The target is a HEPN domain-containing protein from the Bacteroidota/Chlorobiota group.

Target sequence: MNEQTRMDYIKYRFEKAYESLNDAKLLAQNKRWNSCVNRLYYAAFYSVIALLLTDNYDGLTHDGTRSQFNLKYIKDGKIDKEFGKLYSKLFDWRQKGDYGDLFDFTEEQVSPLINPTEKLLIEIQKRIIISTEE

Starting nanobody binder, numbered sequentially along the chain: QVQLQESGGGLVQPGGSLRLSCAASGFTSTIIIMRWYRQAPGEEREFVAFIDVDSGSTNYADSVKGRFTISRDNGKNTLYLQMNSLKPEDTAVYFCVAYLVGFYKSWGQGTQVTVSS

Folding the sequences together gives this model.
């Protein structure tokens, strides 16, 4: 895959991340908290997939994506470990939200995750810029 | 689209100092990273300095470490490059670059720095 095609895929994946974040904000406005958590997770997930494409990792599972993100970026301190904790919370809560008849997340639980998730996307974009523009 | 206006270039003797400014206007998205690049005649564009707008974290090319300082004015979207102990090899057109949320970037038009006796 040539460099321009890789950059196009990275940009596309990251655009999907922002679409998911915007969907989460709309769902929050409508008090759909389980669905909001789902979209926050996918915002984070698509952004991490875009980041891992800069390392030539593609086709990862949800678990594989979390493992590679932690190993490559969180463990080394390239990205603040609080973002790793956020990613793991969203990962776990997305799975719990899939049992919708057993879990109803509240505004108090989910609303505080919206801004940190947006900050995670920005931190990942900065890391992509560092990796690809130097 | 963000507009960037560089200023502060000029002619200076070896060992001298200059302070470059880059004023940003036309805010359509949030600026997250700002950089200085330079280009000497017949050479490729070269990274000089980087600043993370939120954290204030900086990075420098090895050729300028300890001599150049990147900074910004928190009350305005103005980027600075303080250049001390200037050498003839620092002669170049200096460009500022802003990176915005959503992978947009914008370049200034450049300002000439000439270090010569």
């Amino acid at each position: 895959m040539n460099e321009q095609t890789r950059m196009d895929y990275i940009k596309y994946r990251f655009e999907k991340a922002y679409e998911s974040l915007n969907d989460a904000k709309l769902l929050a406005q409508n008090k759909r908290w389980n669905s909001c958590v789902n979209r926050l997770y996918y915002a984070a997930f698509y952004s991490v997939i875009a980041l891992l494409l800069t390392d030539n990792y593609d086709g990862l599972t949800h678990d594989g994506t979390r493992s590679q993100f932690n190993l490559k970026y969180i463990k080394d301190g390239k990205i603040d470990k609080e973002f790793g904790k956020l990613y793991s919370k969203l990962f776990d809560w997305r799975q719990k939200g899939d049992y919708g008849d057993l879990f109803d997340f509240t505004e108090e639980q989910v609303s505080p995750l919206i801004n940190p998730t947006e900050k995670l996307l920005i931190e990942i974009q900065k890391r992509i810029i560092i990796s690809t523009e130097e | 689209q963000v507009q960037l206006q560089e200023s502060g270039g000029g002619l200076v003797q070896p060992g001298g100092s200059l302070r470059l400014s880059c004023a940003a206007s036309g805010f359509t998205s949030t600026i997250i990273i700002m950089r200085w690049y330079r280009q000497a005649p017949g050479e490729e564009r070269e990274f000089v300095a980087f600043i993370d707008v939120d954290s204030g974290s900086t990075n420098y090319a090895d050729s300028v470490k300890g001599r150049f300082t990147i900074s910004r004015d928190n009350g305005k979207n103005t980027l600075y490059l303080q250049m001390n102990s200037l050498k003839p090899e620092d002669t170049a057109v200096y460009f500022c670059v802003a990176y915005l949320v959503g992978f947009y970037k914008s370049w200034g038009q450049g300002t000439q720095v000439t270090v010569s006796s």

The structures and binding effects described here are computed predictions, and none has been measured.

What happens if the binder's CDR3 loop takes three mutations: Y to V at position 99, V to H at 101 and F to N at 103?

Prediction: Binding is expected to weaken sharply, so the starting design remains the parent sequence. Originally, binder Y99 lies against target I129 and E133, V101 against target Y18 and I122, and F103 against target F14, Q125 and I128. The mutant cannot be placed reliably, perhaps because smaller or more polar side chains cover this largely greasy surface poorly.

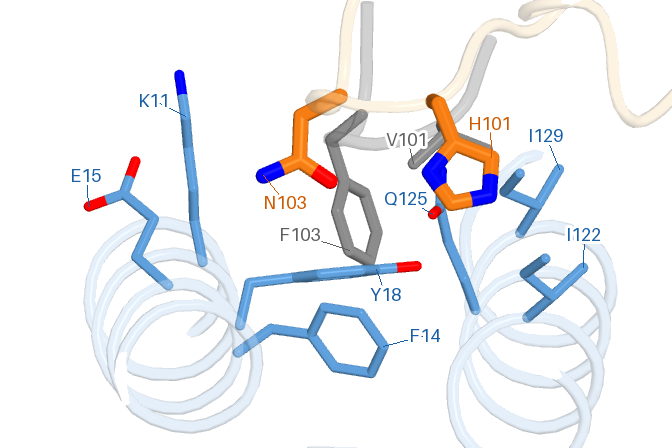
F103N and V101H overlaid on the parent's pose near target F14, Y18 and I122, with old side chains gray, new ones orange and target residues blue. Here and below, any dashes link polar atoms that lie close in one sampled model; only those that persist from model to model count as bonds in the text.

How does the binder respond to Y to H at position 99 and F to W at 103?

Prediction: The pair is predicted to strengthen binding, and this mutant becomes the parent sequence. Binder W103 keeps phenylalanine's partners and extends to target I10 and K11. H99 holds on to target I129 but leaves E133, and binder G102 loses a backbone hydrogen bond to target Q125. The broader ring may outweigh those losses, though neither mutation is tested alone.

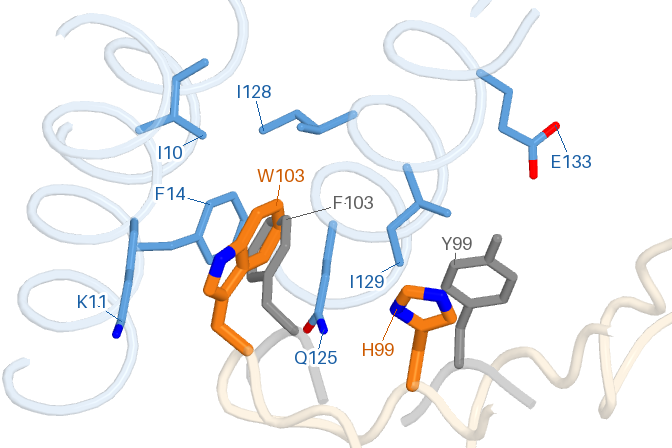
F103W and Y99H with target I10, K11, F14 and I129.

What about I to P at position 32 and I to F at 33, in CDR1, plus L to Y at 100?

Prediction: Modelled binding is much weaker, and the parent sequence stays. Its two isoleucines cover target Q125, K126 and I129, while binder L100 hydrogen-bonds to target Q125 through its backbone. No dependable pose emerges for the mutant. Proline may bend the loop, or the added rings may crowd it.

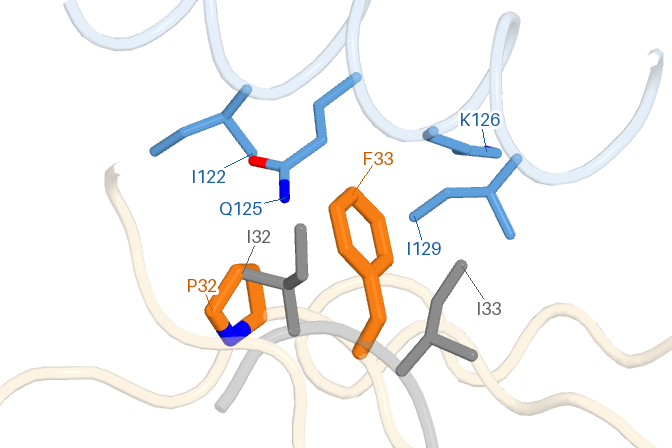
I33F and I32P with target Q125, K126 and I129.

Suppose we combine R to Y at position 35 with two CDR2 mutations, F to M at 50 and D to W at 54?

Prediction: These are predicted to weaken binding greatly and are discarded. In the parent, R35 hydrogen-bonds to the backbone of target I129, F50 rests on target I130, and D54 forms a salt bridge with target K126. Tryptophan cannot supply that charge pairing, but with the mutant's position uncertain, the cause remains open.

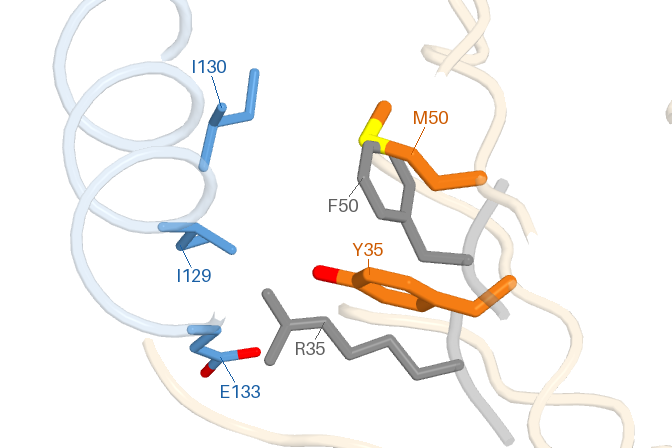
R35Y and F50M with target I129, I130 and E133.

What is the effect of D to Y at position 52 and V to I at 101?

Prediction: Weaker binding is predicted, so the parent sequence is unchanged. Binder Y52 lies against target K126 and I130 but lacks aspartate's salt bridge to K126. I101 meets the same target residues as valine, Y18 and I122, while binder W103 slips off target I10. The missing charge seems the likeliest cost.

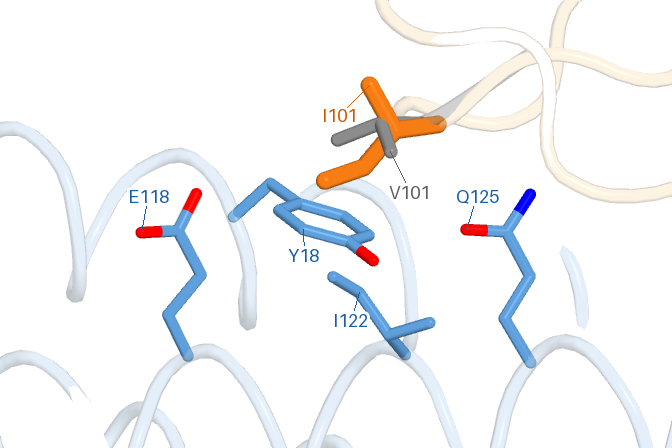
V101I with target Y18 and I122.

How do R to M at position 35 and Y to K at 104 play out?

Prediction: Together they are predicted to strengthen binding, giving a new parent sequence. Binder M35 stays against target E133 but gives up arginine's hydrogen bond to the target I129 backbone. K104 grazes target Q125, where tyrosine had no lasting contact. Elsewhere, binder I32 reaches target I122, and framework residue Y37 gains a hydrogen bond to target E133. The benefit may be indirect, coming from how these other residues settle.

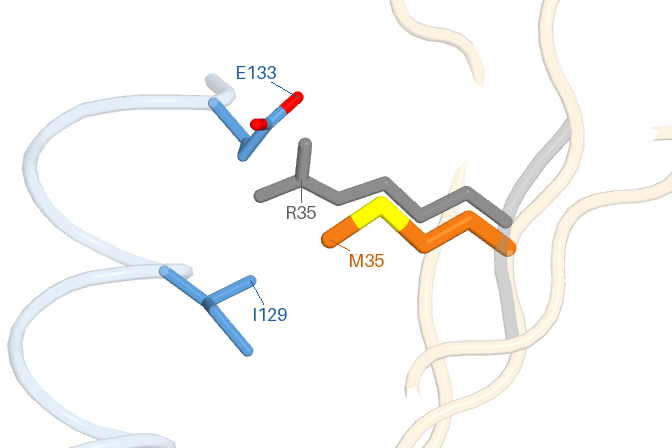
R35M with target I129 and E133.

What follows from D to W at position 54 and G to Y at 102?

Prediction: Binding is computed to weaken, and both mutations are dropped. Binder G102 only brushes target Y18 and Q125, whereas Y102 rests on Y18 and hydrogen-bonds to target N22. However, binder V101 loses Y18, and W54 merely skims target K126, where aspartate made a salt bridge. The new contacts apparently do not repay the lost ones.

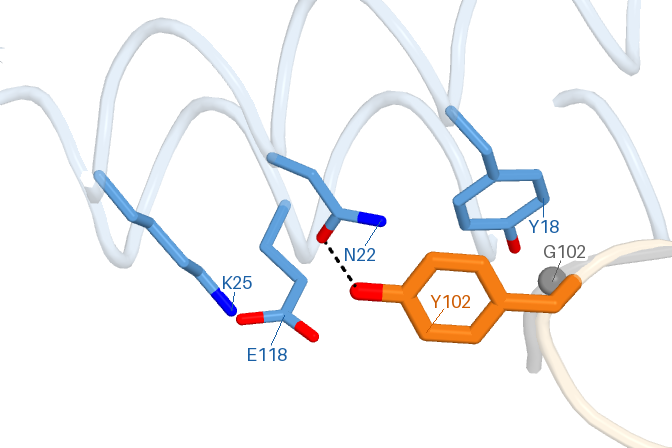
G102Y with target Y18 and N22.

Where do D to W at position 52 and W to Y at 103 leave the binder?

Prediction: Its predicted binding falls steeply, so we keep the parent sequence. Binder W52 touches target K126 and I130 without the salt bridge, and Y103 retains tryptophan's partners except target I10. In CDR1, I32 leaves target I122, and I33 leaves target K126 and I130. A bulky ring at 52 may be displacing that neighbouring loop.

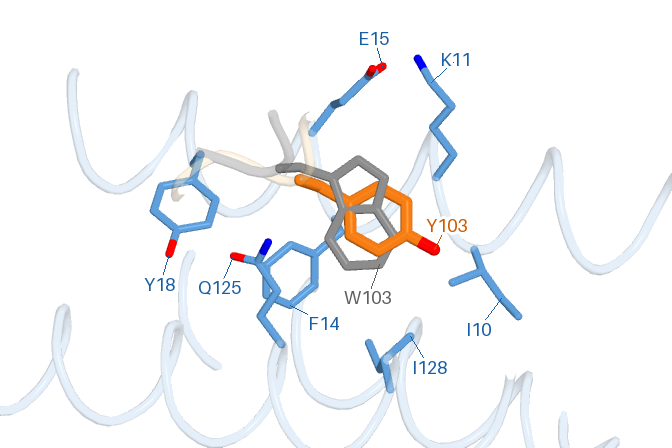
W103Y with target I10, K11, F14 and I128.

And if the mutations are G to S at position 102 and W to R at 103?

Prediction: They are predicted to weaken binding severely and are set aside. Binder R103 finds a salt bridge with target E15 and touches F14 and Y18, but abandons target I10, K11, Q125 and I128. S102 makes no stable contact, and binder I32, I33 and V101 all lose some hydrophobic packing. An exposed charge pair is probably poor compensation for a well-seated ring.

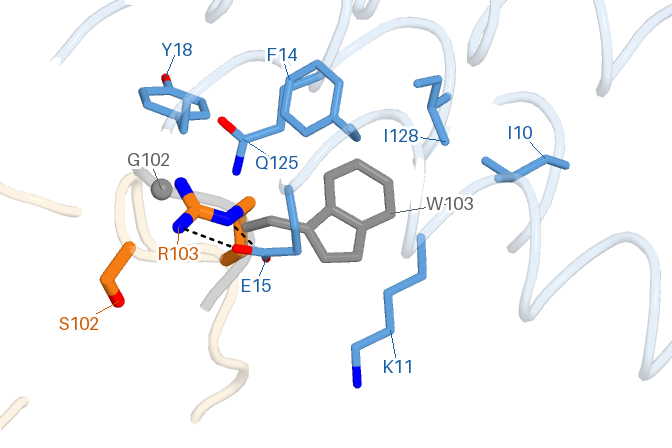
W103R and G102S with target F14, E15 and Y18.

What comes of H to Y at position 99, restoring the starting residue, along with V to P at 101?

Prediction: The model expects far weaker binding, and the parent sequence stands. Binder Y99 keeps target I129 but not E133, which histidine touches in this parent. P101 meets target Y18 and I122 just as valine does. Binder G102 regains its hydrogen bond to target Q125, W103 trades target I10 for I129, and I33 loses target I130. These mixed shifts do not explain so large a drop.

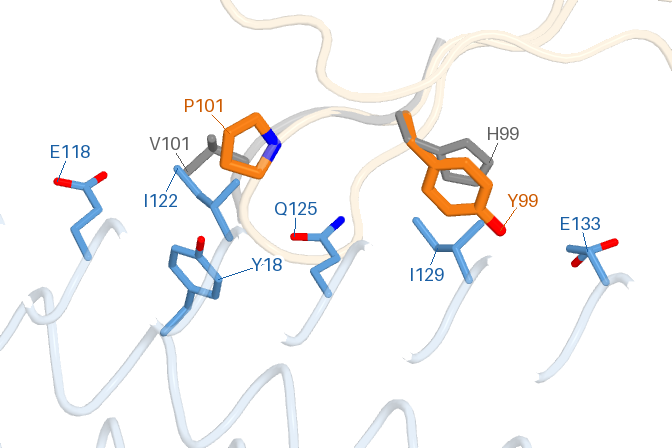
V101P and H99Y with target Y18, I122, I129 and E133.

How does the interface take I to V at position 33 and G to D at 102?

Prediction: A large loss of binding is predicted, and neither mutation is kept. The shorter binder V33 touches target K126 but no longer I129 or I130, and D102 finds no lasting partner. Binder V101 exchanges its packing on target Y18 and I122 for a backbone hydrogen bond to Q125, while binder D52 nears the like-charged target E123. Lost hydrophobic contact and charge repulsion could both contribute.

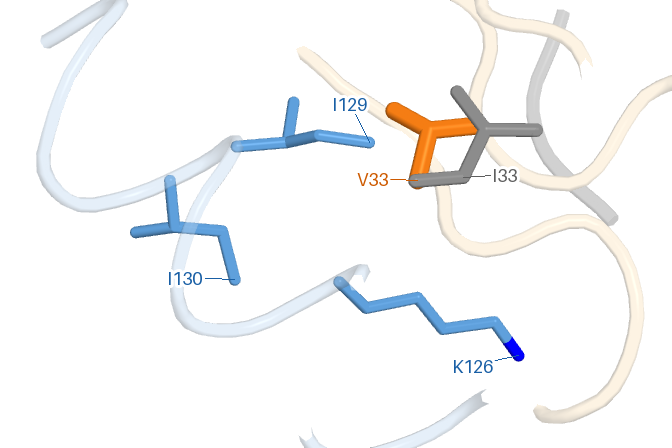
I33V with target K126, I129 and I130.

What do D to G at position 52 and L to M at 100 do?

Prediction: They are predicted to weaken binding, leaving the parent sequence in place. Binder M100 preserves leucine's hydrogen bond to target Q125, which comes from the backbone. G52 loses both the packing and the salt bridge with target K126. Since glycine adds no bulk, this suggests that aspartate itself matters.

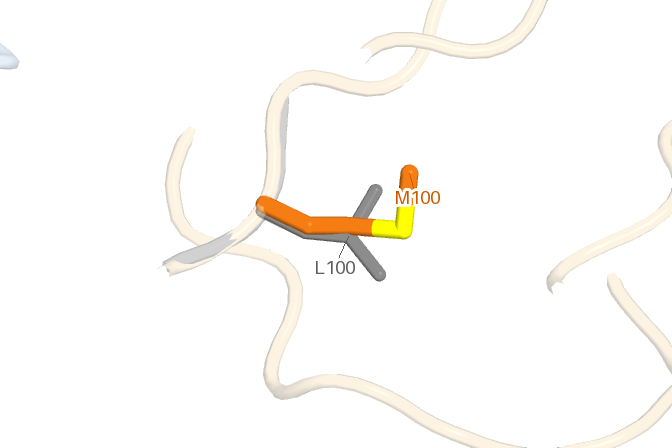
L100M, with no target residue near enough to be drawn.

How does a mutant with I to R at position 33, H to N at 99 and K to S at 105 fare?

Prediction: It is expected to bind much more weakly and is not carried forward. In the parent, I33 covers target K126, I129 and I130, H99 touches target I129 and E133, and K105 forms a salt bridge with E133. The mutant has no trustworthy pose. Arginine may be unwelcome beside a lysine and greasy residues, and serine cannot replace the lost charge.

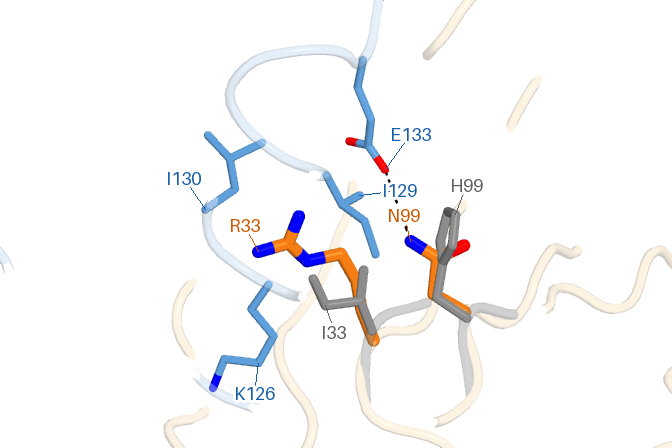
I33R and H99N with target K126, I129, I130 and E133.

What if F to H at position 50 joins V to I at 101 and W to Y at 103?

Prediction: This combination is predicted to strengthen binding and becomes the parent sequence. Binder H50 keeps phenylalanine's packing on target I130 and E134 and adds a hydrogen bond to E134. I101 still meets target Y18 and I122, Y103 trades target I10 and I128 for Y18, and binder I33 loses target I130.

The new hydrogen bond is a plausible contributor, although nothing isolates it. I101 and Y103 each appeared earlier in weaker mutants that also replaced binder D52, which casts further suspicion on losing that aspartate.

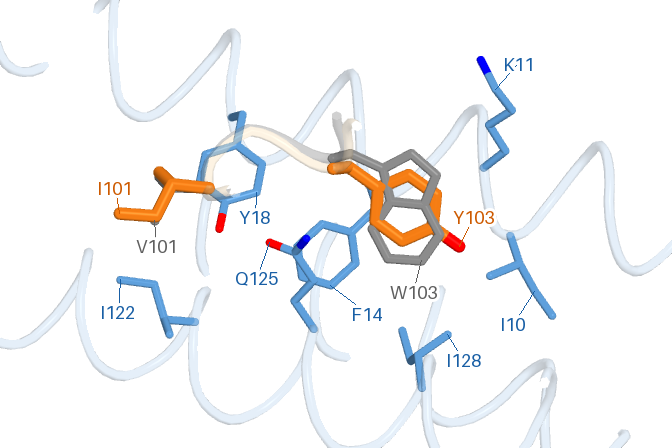
W103Y and V101I with target K11, F14, Y18 and I122.

What results from I to E at position 33, H to I at 99 and G to V at 102?

Prediction: Computed binding drops heavily, so the parent sequence is retained. There, I33 sits on target K126 and I129, H99 hydrogen-bonds to target E133, and G102 lightly touches target Y18 and Q125. The mutant cannot be positioned with confidence. Isoleucine cannot make histidine's hydrogen bond, and glutamate probably suits target I129 poorly.

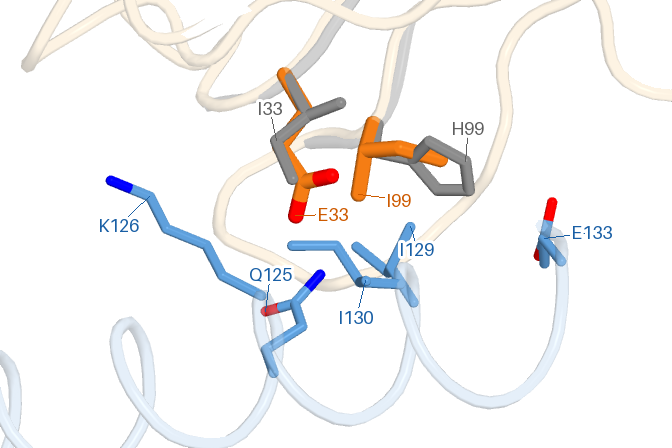
I33E and H99I overlaid on the parent's pose near target K126, I129 and E133.

How about I to N at position 32 and D to N at 54?

Prediction: The two are predicted to weaken binding substantially and are left behind. Binder I32 normally lies across target I122, Q125 and K126, while D54 pairs with K126. No reliable pose is found. Asparagine resembles both residues in size, so lost hydrophobicity or charge seems a likelier cause than crowding.

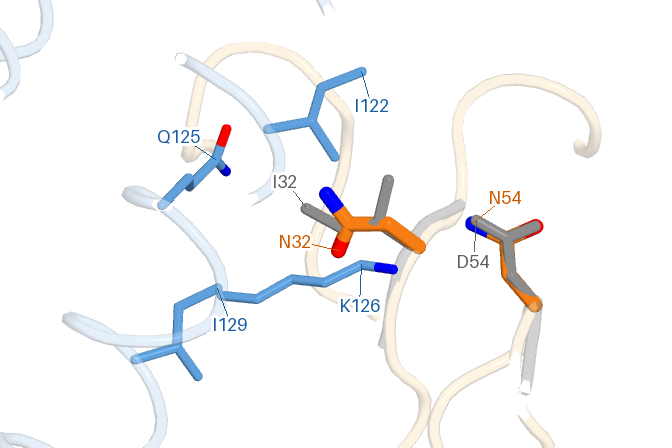
I32N and D54N overlaid on the parent's pose near target I122, Q125 and K126.

What is the outcome of H to N at position 50 and Y to F at 103?

Prediction: Much weaker binding is expected, and the parent sequence holds. Binder N50 loses histidine's contacts with target I130 and E134, including the hydrogen bond. F103 swaps target Y18 for I128. Binder M35 picks up target E133 and G102 bonds to target Q125, but I32 leaves target I122. Asparagine may be too short to do a ring's work at 50.

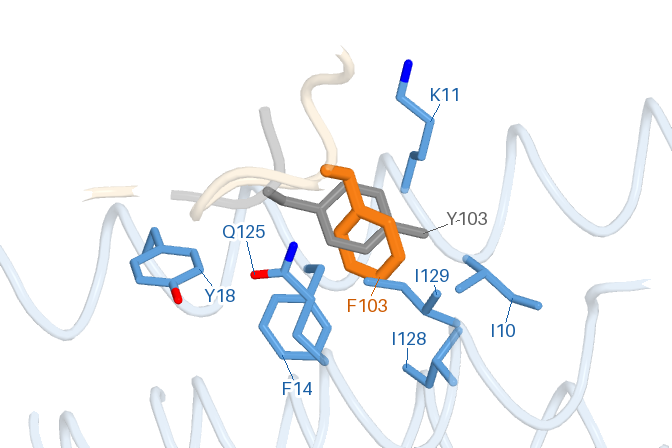
Y103F with target F14, Y18 and I128.

What happens with I to Y at position 32, H to Y at 99 and K to H at 105?

Prediction: The mutant is predicted to bind far more weakly and is not adopted. Binder Y32 gains a hydrogen bond to target Q125 but loses I122. Y99 touches target E133 without histidine's hydrogen bond, and H105 loses lysine's salt bridge to it. Binder I33 regains target I130, while D52 packs less against target K126 and Y103 leaves target Y18. The looser hold on E133 may be especially costly.

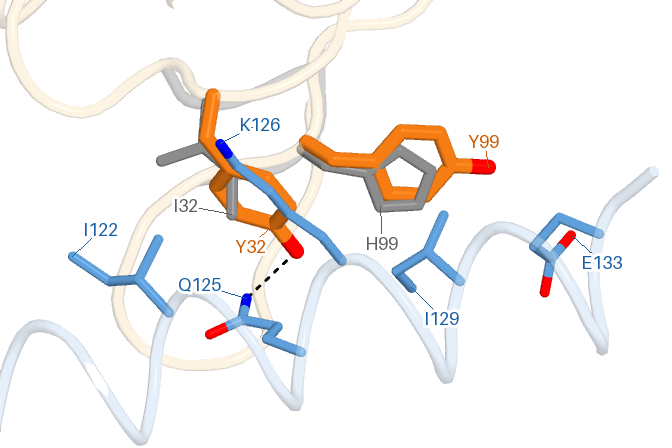
I32Y and H99Y with target I122, Q125, I129 and E133.

The best design overall is the parent sequence carrying M35, H50, H99, I101, Y103 and K104. It is predicted to bind far more strongly than the starting nanobody, with a confidently modelled interface.

Final sequence: QVQLQESGGGLVQPGGSLRLSCAASGFTSTIIIMMWYRQAPGEEREFVAHIDVDSGSTNYADSVKGRFTISRDNGKNTLYLQMNSLKPEDTAVYFCVAHLIGYKKSWGQGTQVTVSS

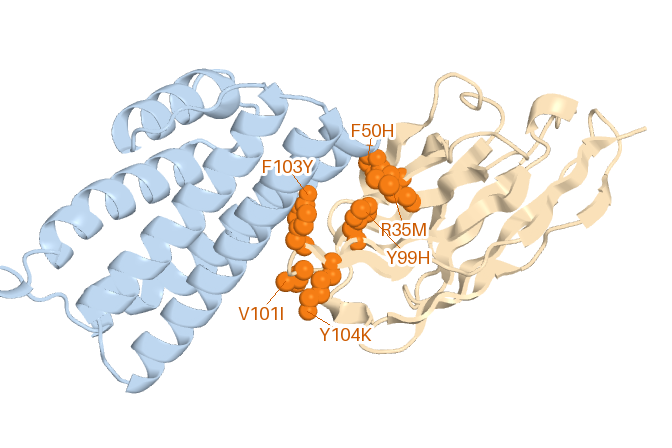
The final complex, with the target pale blue, the binder pale orange and side chains that differ from the start shown as orange spheres.

So what does this target want from a binder? Mutations always came in groups, so the lessons for individual positions are inferences. On the target's helices, the predictions favor hydrophobic cover: binder I32 and I33 over target I122, K126 and I129, valine or isoleucine at 101 against target Y18 and I122, and an aromatic ring at 103, tryptophan or tyrosine in the improved designs, against target K11, F14 and Q125. The backbone of binder L100 adds a hydrogen bond to Q125.

Around that patch, the predictions favor matching charges and hydrogen bonds. Binder D52 and D54 pair with target K126. Binder Y37, H99 and K105 hold target E133, while H50 and N59 bond to target E134, with M35 and F47 packed alongside.

They argue against giving up those salt bridges, replacing either CDR1 isoleucine, putting asparagine or arginine at 103, or adding a side chain at binder G102. Every mutant that does one of these things is predicted to bind more weakly, even when it gains new contacts.